Researcher: The target is a winged helix-turn-helix transcriptional regulator from Streptomyces.

Target sequence: MLRTYSDEELLKQPVGYWTGVARELVVGSINDTLGTMGIRQPQWWVLNLINRSDDGLTRAELPAGLRHHVDSSVTDSVADDLTGRGWLAEGRDQRLRLTEEGSAALATLWERVPQTLARIRAGFSDAEYVQLINLLRRVVDNLDGHSDLD

Starting minibinder: SVWQMLNEETREIYEEDFRKVFERHGLSEGDLREFIDGLDTGDSEIISKYKDAENEVMDMYIA

In silico complex, binder last:
Amino acid sequence: MLRTYSDEELLKQPVGYWTGVARELVVGSINDTLGTMGIRQPQWWVLNLINRSDDGLTRAELPAGLRHHVDSSVTDSVADDLTGRGWLAEGRDQRLRLTEEGSAALATLWERVPQTLARIRAGFSDAEYVQLINLLRRVVDNLDGHSDLD
Amino acid sequence: SVWQMLNEETREIYEEDFRKVFERHGLSEGDLREFIDGLDTGDSEIISKYKDAENEVMDMYIA
Repeated sequence: MLRTYSDEELLKQPVGYWTGVARELVVGSINDTLGTMGIRQPQWWVLNLINRSDDGLTRAELPAGLRHHVDSSVTDSVADDLTGRGWLAEGRDQRLRLTEEGSAALATLWERVPQTLARIRAGFSDAEYVQLINLLRRVVDNLDGHSDLD
Repeated sequence: SVWQMLNEETREIYEEDFRKVFERHGLSEGDLREFIDGLDTGDSEIISKYKDAENEVMDMYIA
């Protein structure tokens, strides 16, 4: 149960401390989860992109399919890693597809990652989560950062 | 498929998120049931009918 404090007490709290601790714990939790399968976020992104494709994707198609604007040098390295693990296989048509082992690994991650994300936002209503994100975007904007979702 | 390899608890979690997305897009409970049945059986034609909703849910998790 989250302990309550008066508004006066909370107004004394430095935002720098709380954003730092929150980021460290959120990022750390996600990385710990992916790390149980020996991977990091770019592998997670590519696996899901290929899984959502109709019949696999070529290496050239990977950068454009990722919303994080990951360049081809990164996606090539990820494709090499996932192929080396036996989670992807490249067909004669040069399309990368999940192997049975890759599908099982991704299923394991699909079991684990949502549990981590659920813990992060446990007890939040949708409205509270939207408010949290918008307030963080306001801090970013005040400091001349990129506050848009693109 | 990855969906077919999931345990029941995990499928329930994803199904609830699909329900929320379907409701926001005006899709019915019948539409949701059709989609989930498609995932359960691997019916790619049915699954692709709801591809936009599937992508929205997965974007929640893949960020």

Modeller: All structures and binding changes here are computed predictions, not measurements.

Researcher: What happens with I13W's larger ring and a longer acid at 59, that is, I13→W/D59→E?

Modeller: Binder I13 grazes target P114, and binder D59 forms a salt bridge with target R52. Predicted affinity is about the same, so the starting design remains the incumbent, the best so far. W13 rests against P114 and E59 pairs with target R67 instead. Hydrogen bonds also appear elsewhere, without evident benefit.

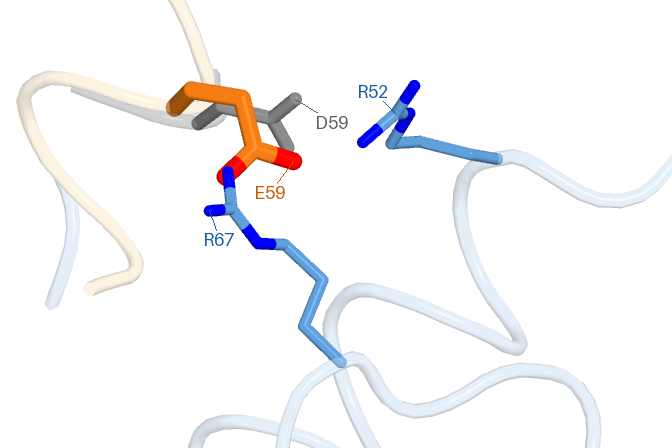
D59→E near target R52 and R67, with the old side chain gray, the new one orange and target residues blue. Here and below, any dashes link polar atoms that lie close in one sampled model; some don't hold up in repeat predictions, and the text doesn't count them.

Researcher: And M5→K/M58→A?

Modeller: M5, in the binder's N-terminal loop, lies against target S103 and A104; M58, in its third helix, meets target W110. The variant is expected to bind about as well and is set aside. K5 adds a salt bridge to target E100, while A58 touches target R52 instead of W110. The changes may cancel, or each may matter little.

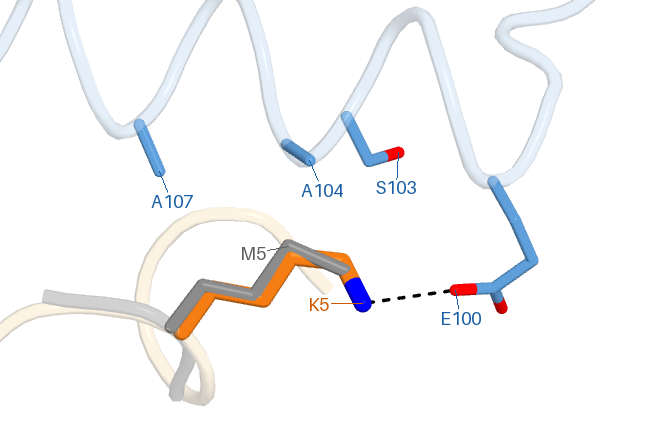
M5→K with target E100, S103, A104 and A107.

Researcher: What about A63→V, at the binder's C-terminus?

Modeller: The alanine only brushes target Q41, W45, R67 and H68. This variant is predicted to bind more tightly and becomes the incumbent. Valine reaches target I30 and L117, and its backbone hydrogen-bonds to target Q41, W44 and W45. Binder N55 also gains a hydrogen bond to target R52. The larger side chain probably fills a hydrophobic recess and steadies the chain end.

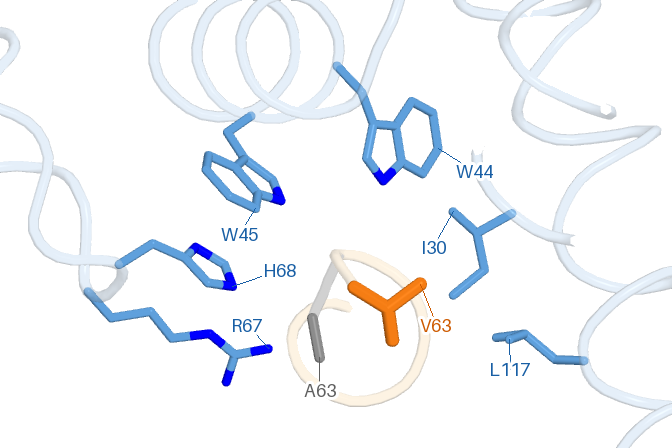
A63→V among target I30, W44, W45, R67, H68 and L117.

Researcher: How does L6→R fare?

Modeller: This binder loop leucine sits against target A107 and W110. The mutation is expected to reduce affinity, so it is dropped. Arginine merely skims target E111, and binder V2 and M5 lose contacts along the same target helix. A charged group likely suits this nonpolar patch poorly and displaces the loop.

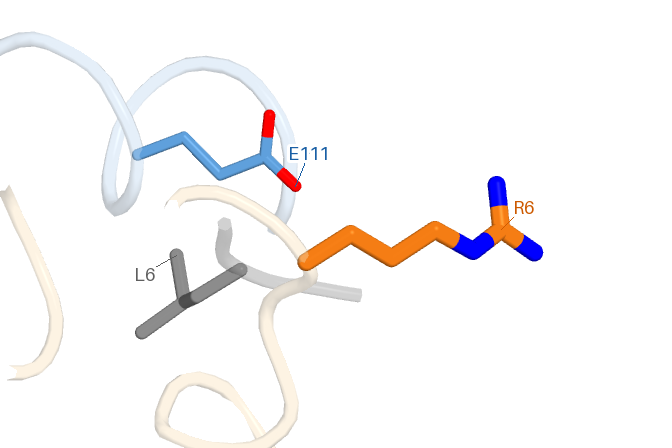
L6→R near target E111, with the old binder overlaid on the new pose.

Researcher: And L6→Q, which carries no charge?

Modeller: It replaces the same leucine over target A107 and W110, and is predicted to bind much more weakly. The incumbent stays. Glutamine hardly reaches target E111, and binder V2 and M5 again lose contacts, despite new hydrogen bonds from binder T10. Together, these variants suggest that the trouble is lost hydrophobic packing more than charge.

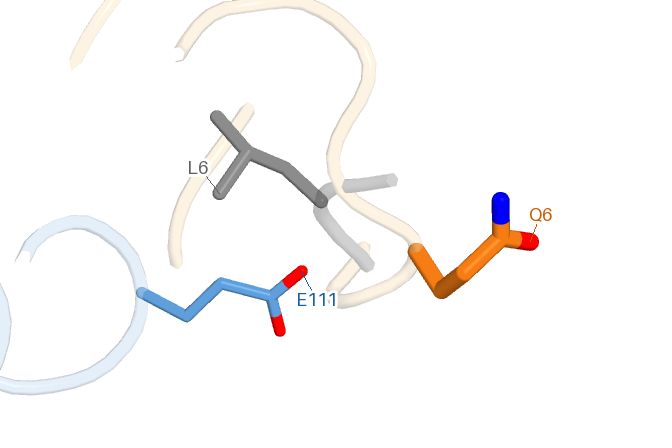
L6→Q near target E111, with the old binder overlaid on the new pose.

Researcher: What does M5→L/D59→W do?

Modeller: Binder M5 touches target S103 and A104; binder D59 pairs with target R52 and contacts target R67. Predicted affinity falls sharply, and neither mutation is kept. L5 meets target S103 and A107. W59 leans on R67 but cannot form the salt bridge, and binder V63 loses its hold on target W44 and L117. Those losses may be responsible, though this pair alone cannot separate the mutations.

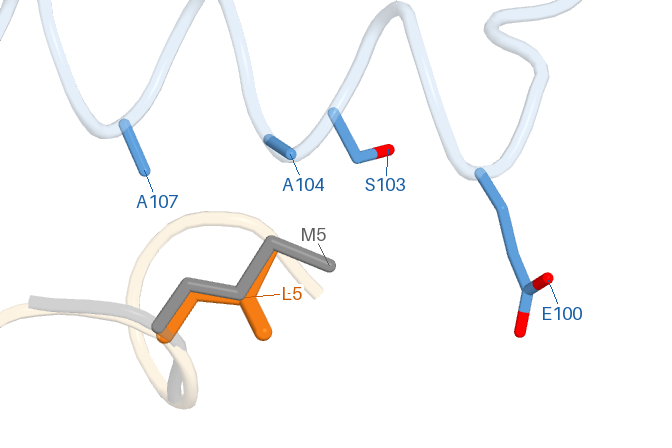
M5→L with target E100, S103, A104 and A107.

Researcher: How about M5→L/N7→S?

Modeller: Besides the methionine over target S103 and A104, this changes binder N7, whose backbone hydrogen-bonds to target E111. Predicted binding is essentially unchanged, so the incumbent stands. S7 keeps that bond and adds one from its side chain, while L5 again meets target S103 and A107. Leucine is tolerated here, making D59→W the likelier cause of the previous drop.

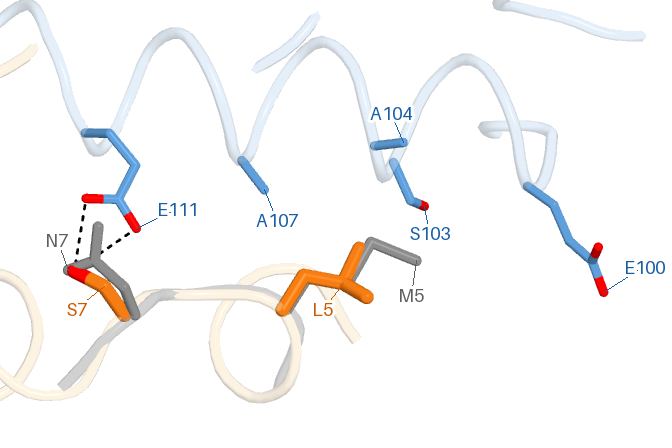
M5→L/N7→S with target E100, S103, A104, A107 and E111.

Researcher: What comes of Y14→V, in the binder's first helix?

Modeller: The tyrosine lies against target W110 and P114 and hydrogen-bonds to the W110 backbone. Replacing it is expected to reduce affinity greatly, so Y14 stays. Valine retains only the P114 contact, and binder V2 and M5 lose contacts too. It has no hydroxyl and is probably too short to span the site.

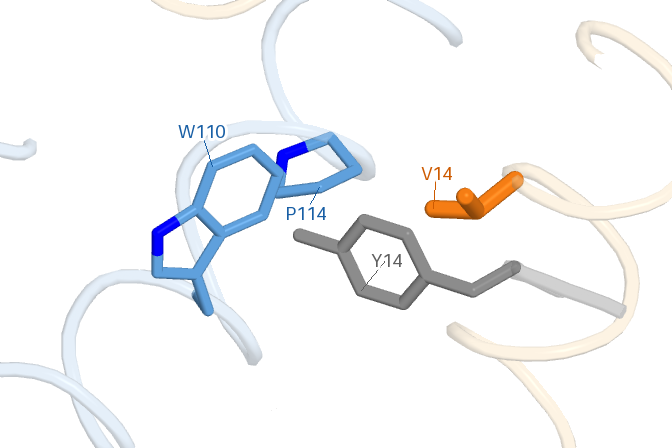
Y14→V beside target W110 and P114.

Researcher: And L6→I/N55→L?

Modeller: Binder L6 covers target A107 and W110, while N55, in the binder's third helix, touches and hydrogen-bonds to target R52. The pair is predicted to bind more weakly and is not kept. I6 contacts target W110 and E111, L55 touches R52 without the bond, and binder V63 loses its backbone bond to target W44. Either mutation could be responsible.

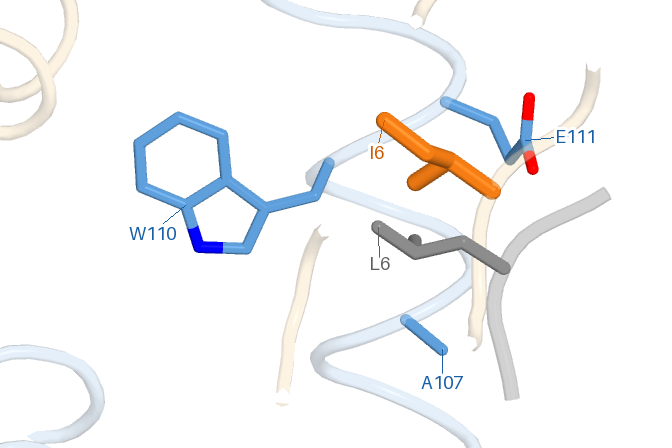
L6→I with target A107, W110 and E111.

Researcher: What about N55→V/V63→E?

Modeller: Binder N55 bonds to target R52, and binder V63 nestles against target I30 and L117. Much weaker binding is predicted, leaving the incumbent in place. V55 touches R52 without a hydrogen bond, while E63 keeps only a backbone bond to target Q41. A carboxylate plausibly fits the hydrophobic recess badly, although its effect is not isolated.

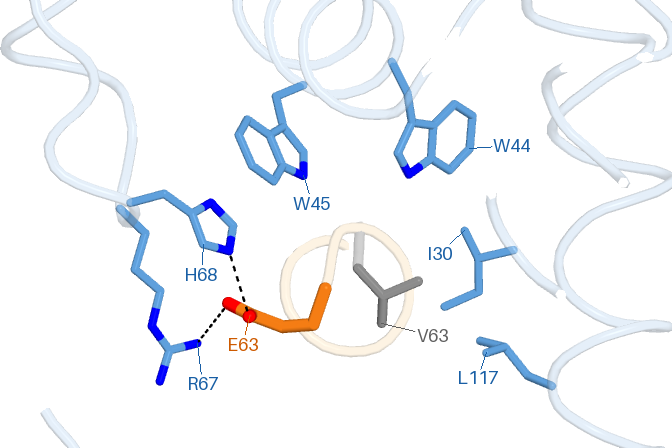
V63→E among target I30, W44, W45, R67, H68 and L117.

Researcher: What does L6→I do alone?

Modeller: Again it replaces the leucine over target A107 and W110. It is expected to enhance affinity and joins A63→V in the incumbent. Isoleucine keeps both contacts and adds target E111, against which binder N7 now also rests, so its branching may seat the loop better. This implicates N55→L in the earlier pair. However, binder N55 loses its hydrogen bond to target R52 here too, so that loss alone is no explanation.

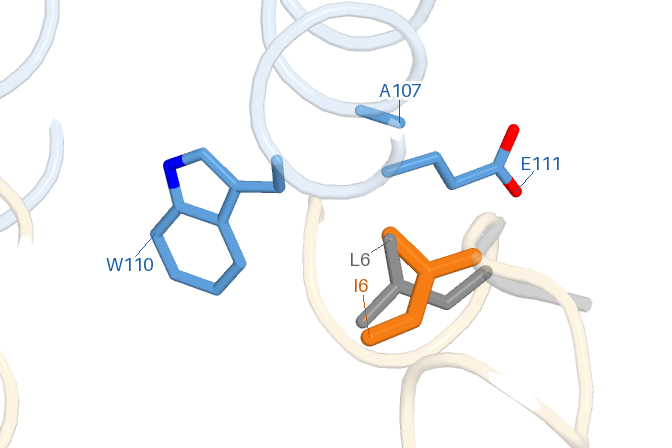
L6→I beside target A107, W110 and E111.

Researcher: How does Y61→G turn out?

Modeller: Y61, in the binder's third helix, covers target P114 and L117. The variant is predicted to bind far more weakly and is discarded. Its placement on the target is too uncertain to describe contacts. Glycine removes the ring's packing surface and may also loosen the helix.

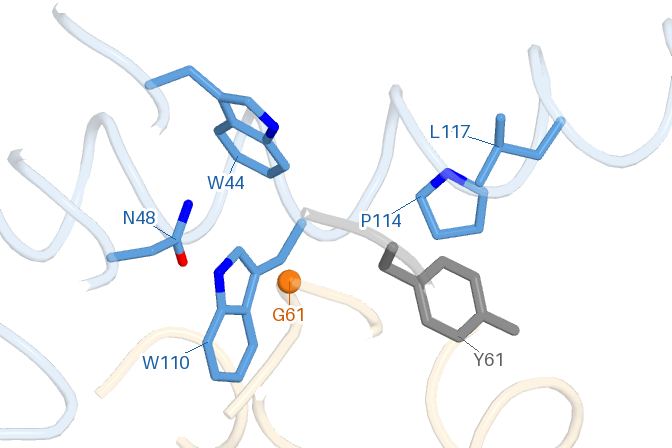
Y61→G overlaid on the earlier design's pose, with target W44, N48, W110, P114 and L117.

Researcher: And N7→P?

Modeller: Binder N7 now hydrogen-bonds to target E111 through both backbone and side chain. A large loss of affinity is expected, so asparagine stays. Proline makes no lasting contact, and binder V2 and M5 lose some packing. Lacking a backbone NH and restricting the chain's shape, proline probably disrupts the loop's fit.

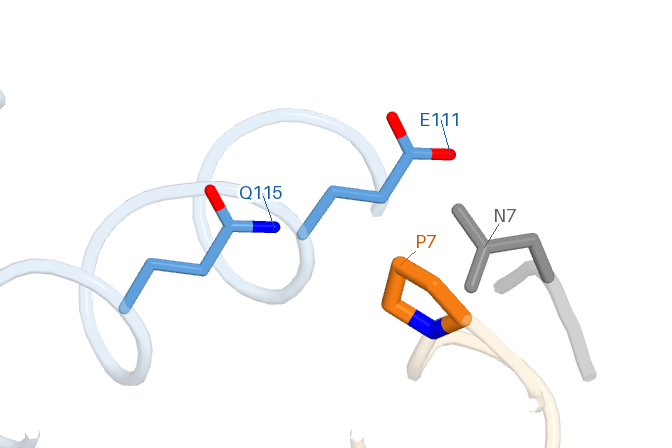
N7→P near target E111 and Q115.

Researcher: What happens with D17→Q/E23→K?

Modeller: Both sit in the binder's first helix, and neither consistently touches the target. The variant is predicted to bind more tightly and becomes the incumbent. The new residues make no regular contact either, so contacts do not explain the gain. Reducing the binder's negative charge might help, but neither mutation can be credited separately.

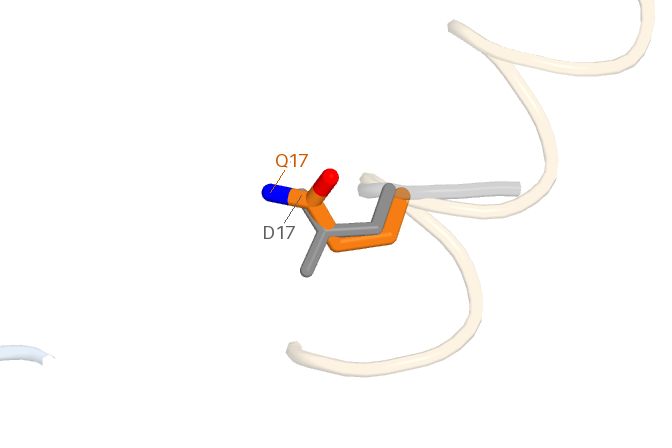
D17→Q, with no target residue near enough to draw.

Researcher: What about Y61→E?

Modeller: The binder's tyrosine still covers target P114 and L117. This mutation is expected to reduce affinity substantially and is not adopted. Glutamate instead forms a salt bridge with target R67 and a hydrogen bond with target H68, while binder I62 and V63 lose some contacts. As with glycine, the missing ring seems costly, and new polar contacts apparently cannot compensate.

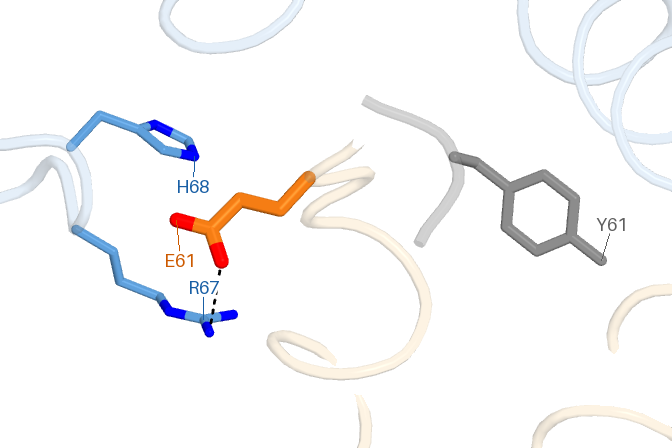
Y61→E near target R67 and H68, with the old binder overlaid on the new pose.

Researcher: How does V2→T compare?

Modeller: Binder V2 is tucked among target N51, S103, L106, A107 and W110. With threonine, weaker binding is predicted, so valine remains. T2 hydrogen-bonds to N51 but gives up S103 and L106, and binder I6 loses W110. The two side chains are similar in shape, which suggests this site prefers a methyl to a hydroxyl.

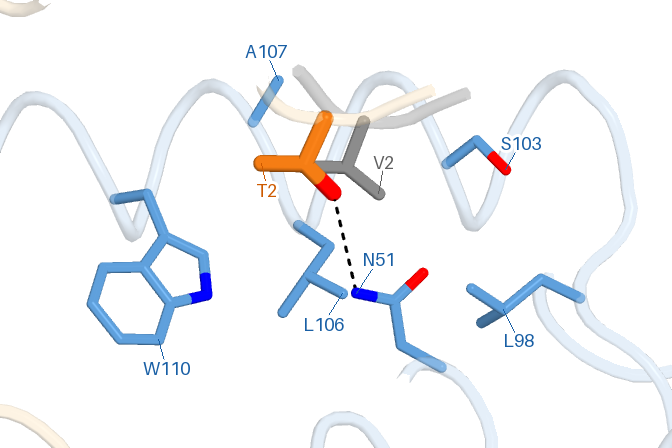
V2→T among target N51, L98, S103, L106, A107 and W110.

Researcher: And M5→K by itself?

Modeller: Binder M5 now touches target S103, A104 and A107. Predicted affinity hardly moves, and the incumbent holds. Lysine keeps S103 and A104, loses A107 and forms a salt bridge with target E100. Competition from water may leave that bridge worth little.

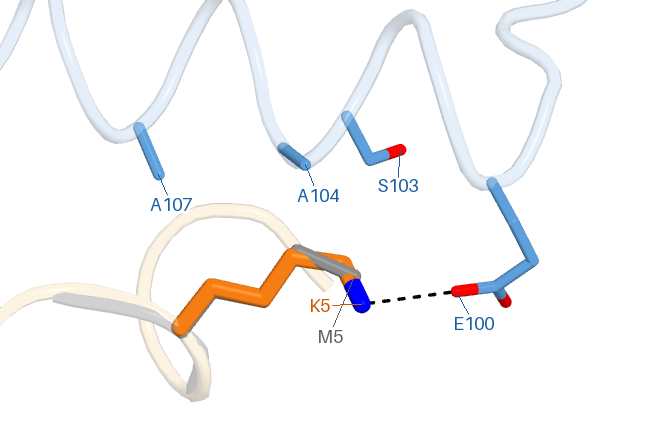
M5→K beside target E100, S103, A104 and A107.

Researcher: What does M5→L do on its own?

Modeller: Starting from the same methionine contacts, it is expected to leave affinity about level and is not carried forward. Leucine touches target S103 and A107 but not A104. The position seems to accept varied side chains that offer some nonpolar surface.

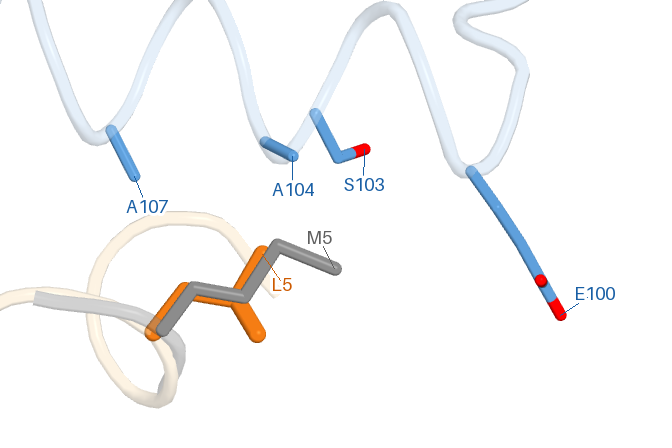
M5→L beside target E100, S103, A104 and A107.

Researcher: And N55→Q?

Modeller: In the incumbent, binder N55 only brushes target R52. No appreciable change in binding is predicted, so asparagine stays. Glutamine makes the same glancing contact, suggesting that a longer amide adds little here.

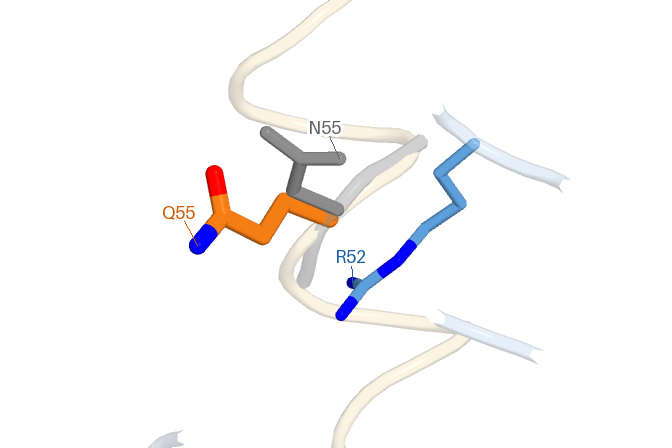
N55→Q near target R52.

Researcher: Which design is best overall?

Modeller: The incumbent, carrying L6→I/D17→Q/E23→K/A63→V. It is predicted to bind far more tightly than the start, with a confidently modelled interface.

Final sequence: SVWQMINEETREIYEEQFRKVFKRHGLSEGDLREFIDGLDTGDSEIISKYKDAENEVMDMYIV

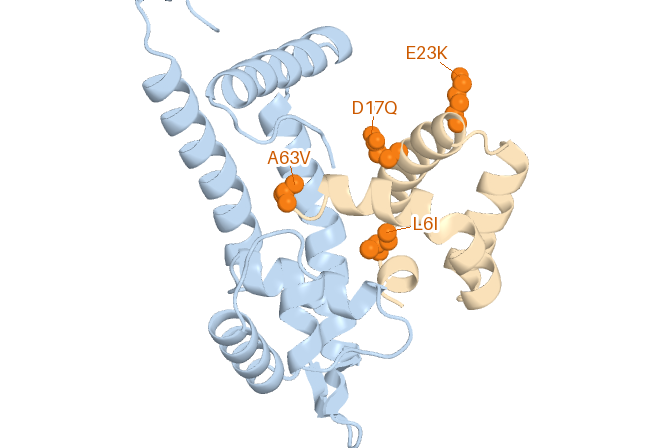
The final complex, with the target pale blue, the binder pale orange and side chains that differ from the start as orange spheres.

Researcher: What does this target want from a binder?

Modeller: The predictions favor hydrophobic coverage of target A107, W110, P114 and L117 and their surroundings. On the binder, that means valine at 2, isoleucine at 6, tyrosines at 14 and 61, and valine at 63 reaching target I30 and L117. Binder M58 and I62 add packing, though neither is varied alone.

Polar contacts appear to position these groups: the hydroxyl of binder Y14 at the target W110 backbone, asparagine or serine at binder position 7 facing target E111, and the binder's terminal backbone at target Q41, W44 and W45. An acid at binder position 59 seems suited to the target's nearby arginines, and an amide is the safer choice at 55. Position 5 accepts methionine, leucine or lysine. Away from the interface, binder Q17 and K23 are favored as a pair.

The predictions argue against polar replacements at binder positions 2 and 6, proline at 7, removing either tyrosine ring, and probably tryptophan at 59 or glutamate at 63. Where a variant trades packing at 2, 6 or 61 for new hydrogen bonds or a salt bridge, predicted affinity falls.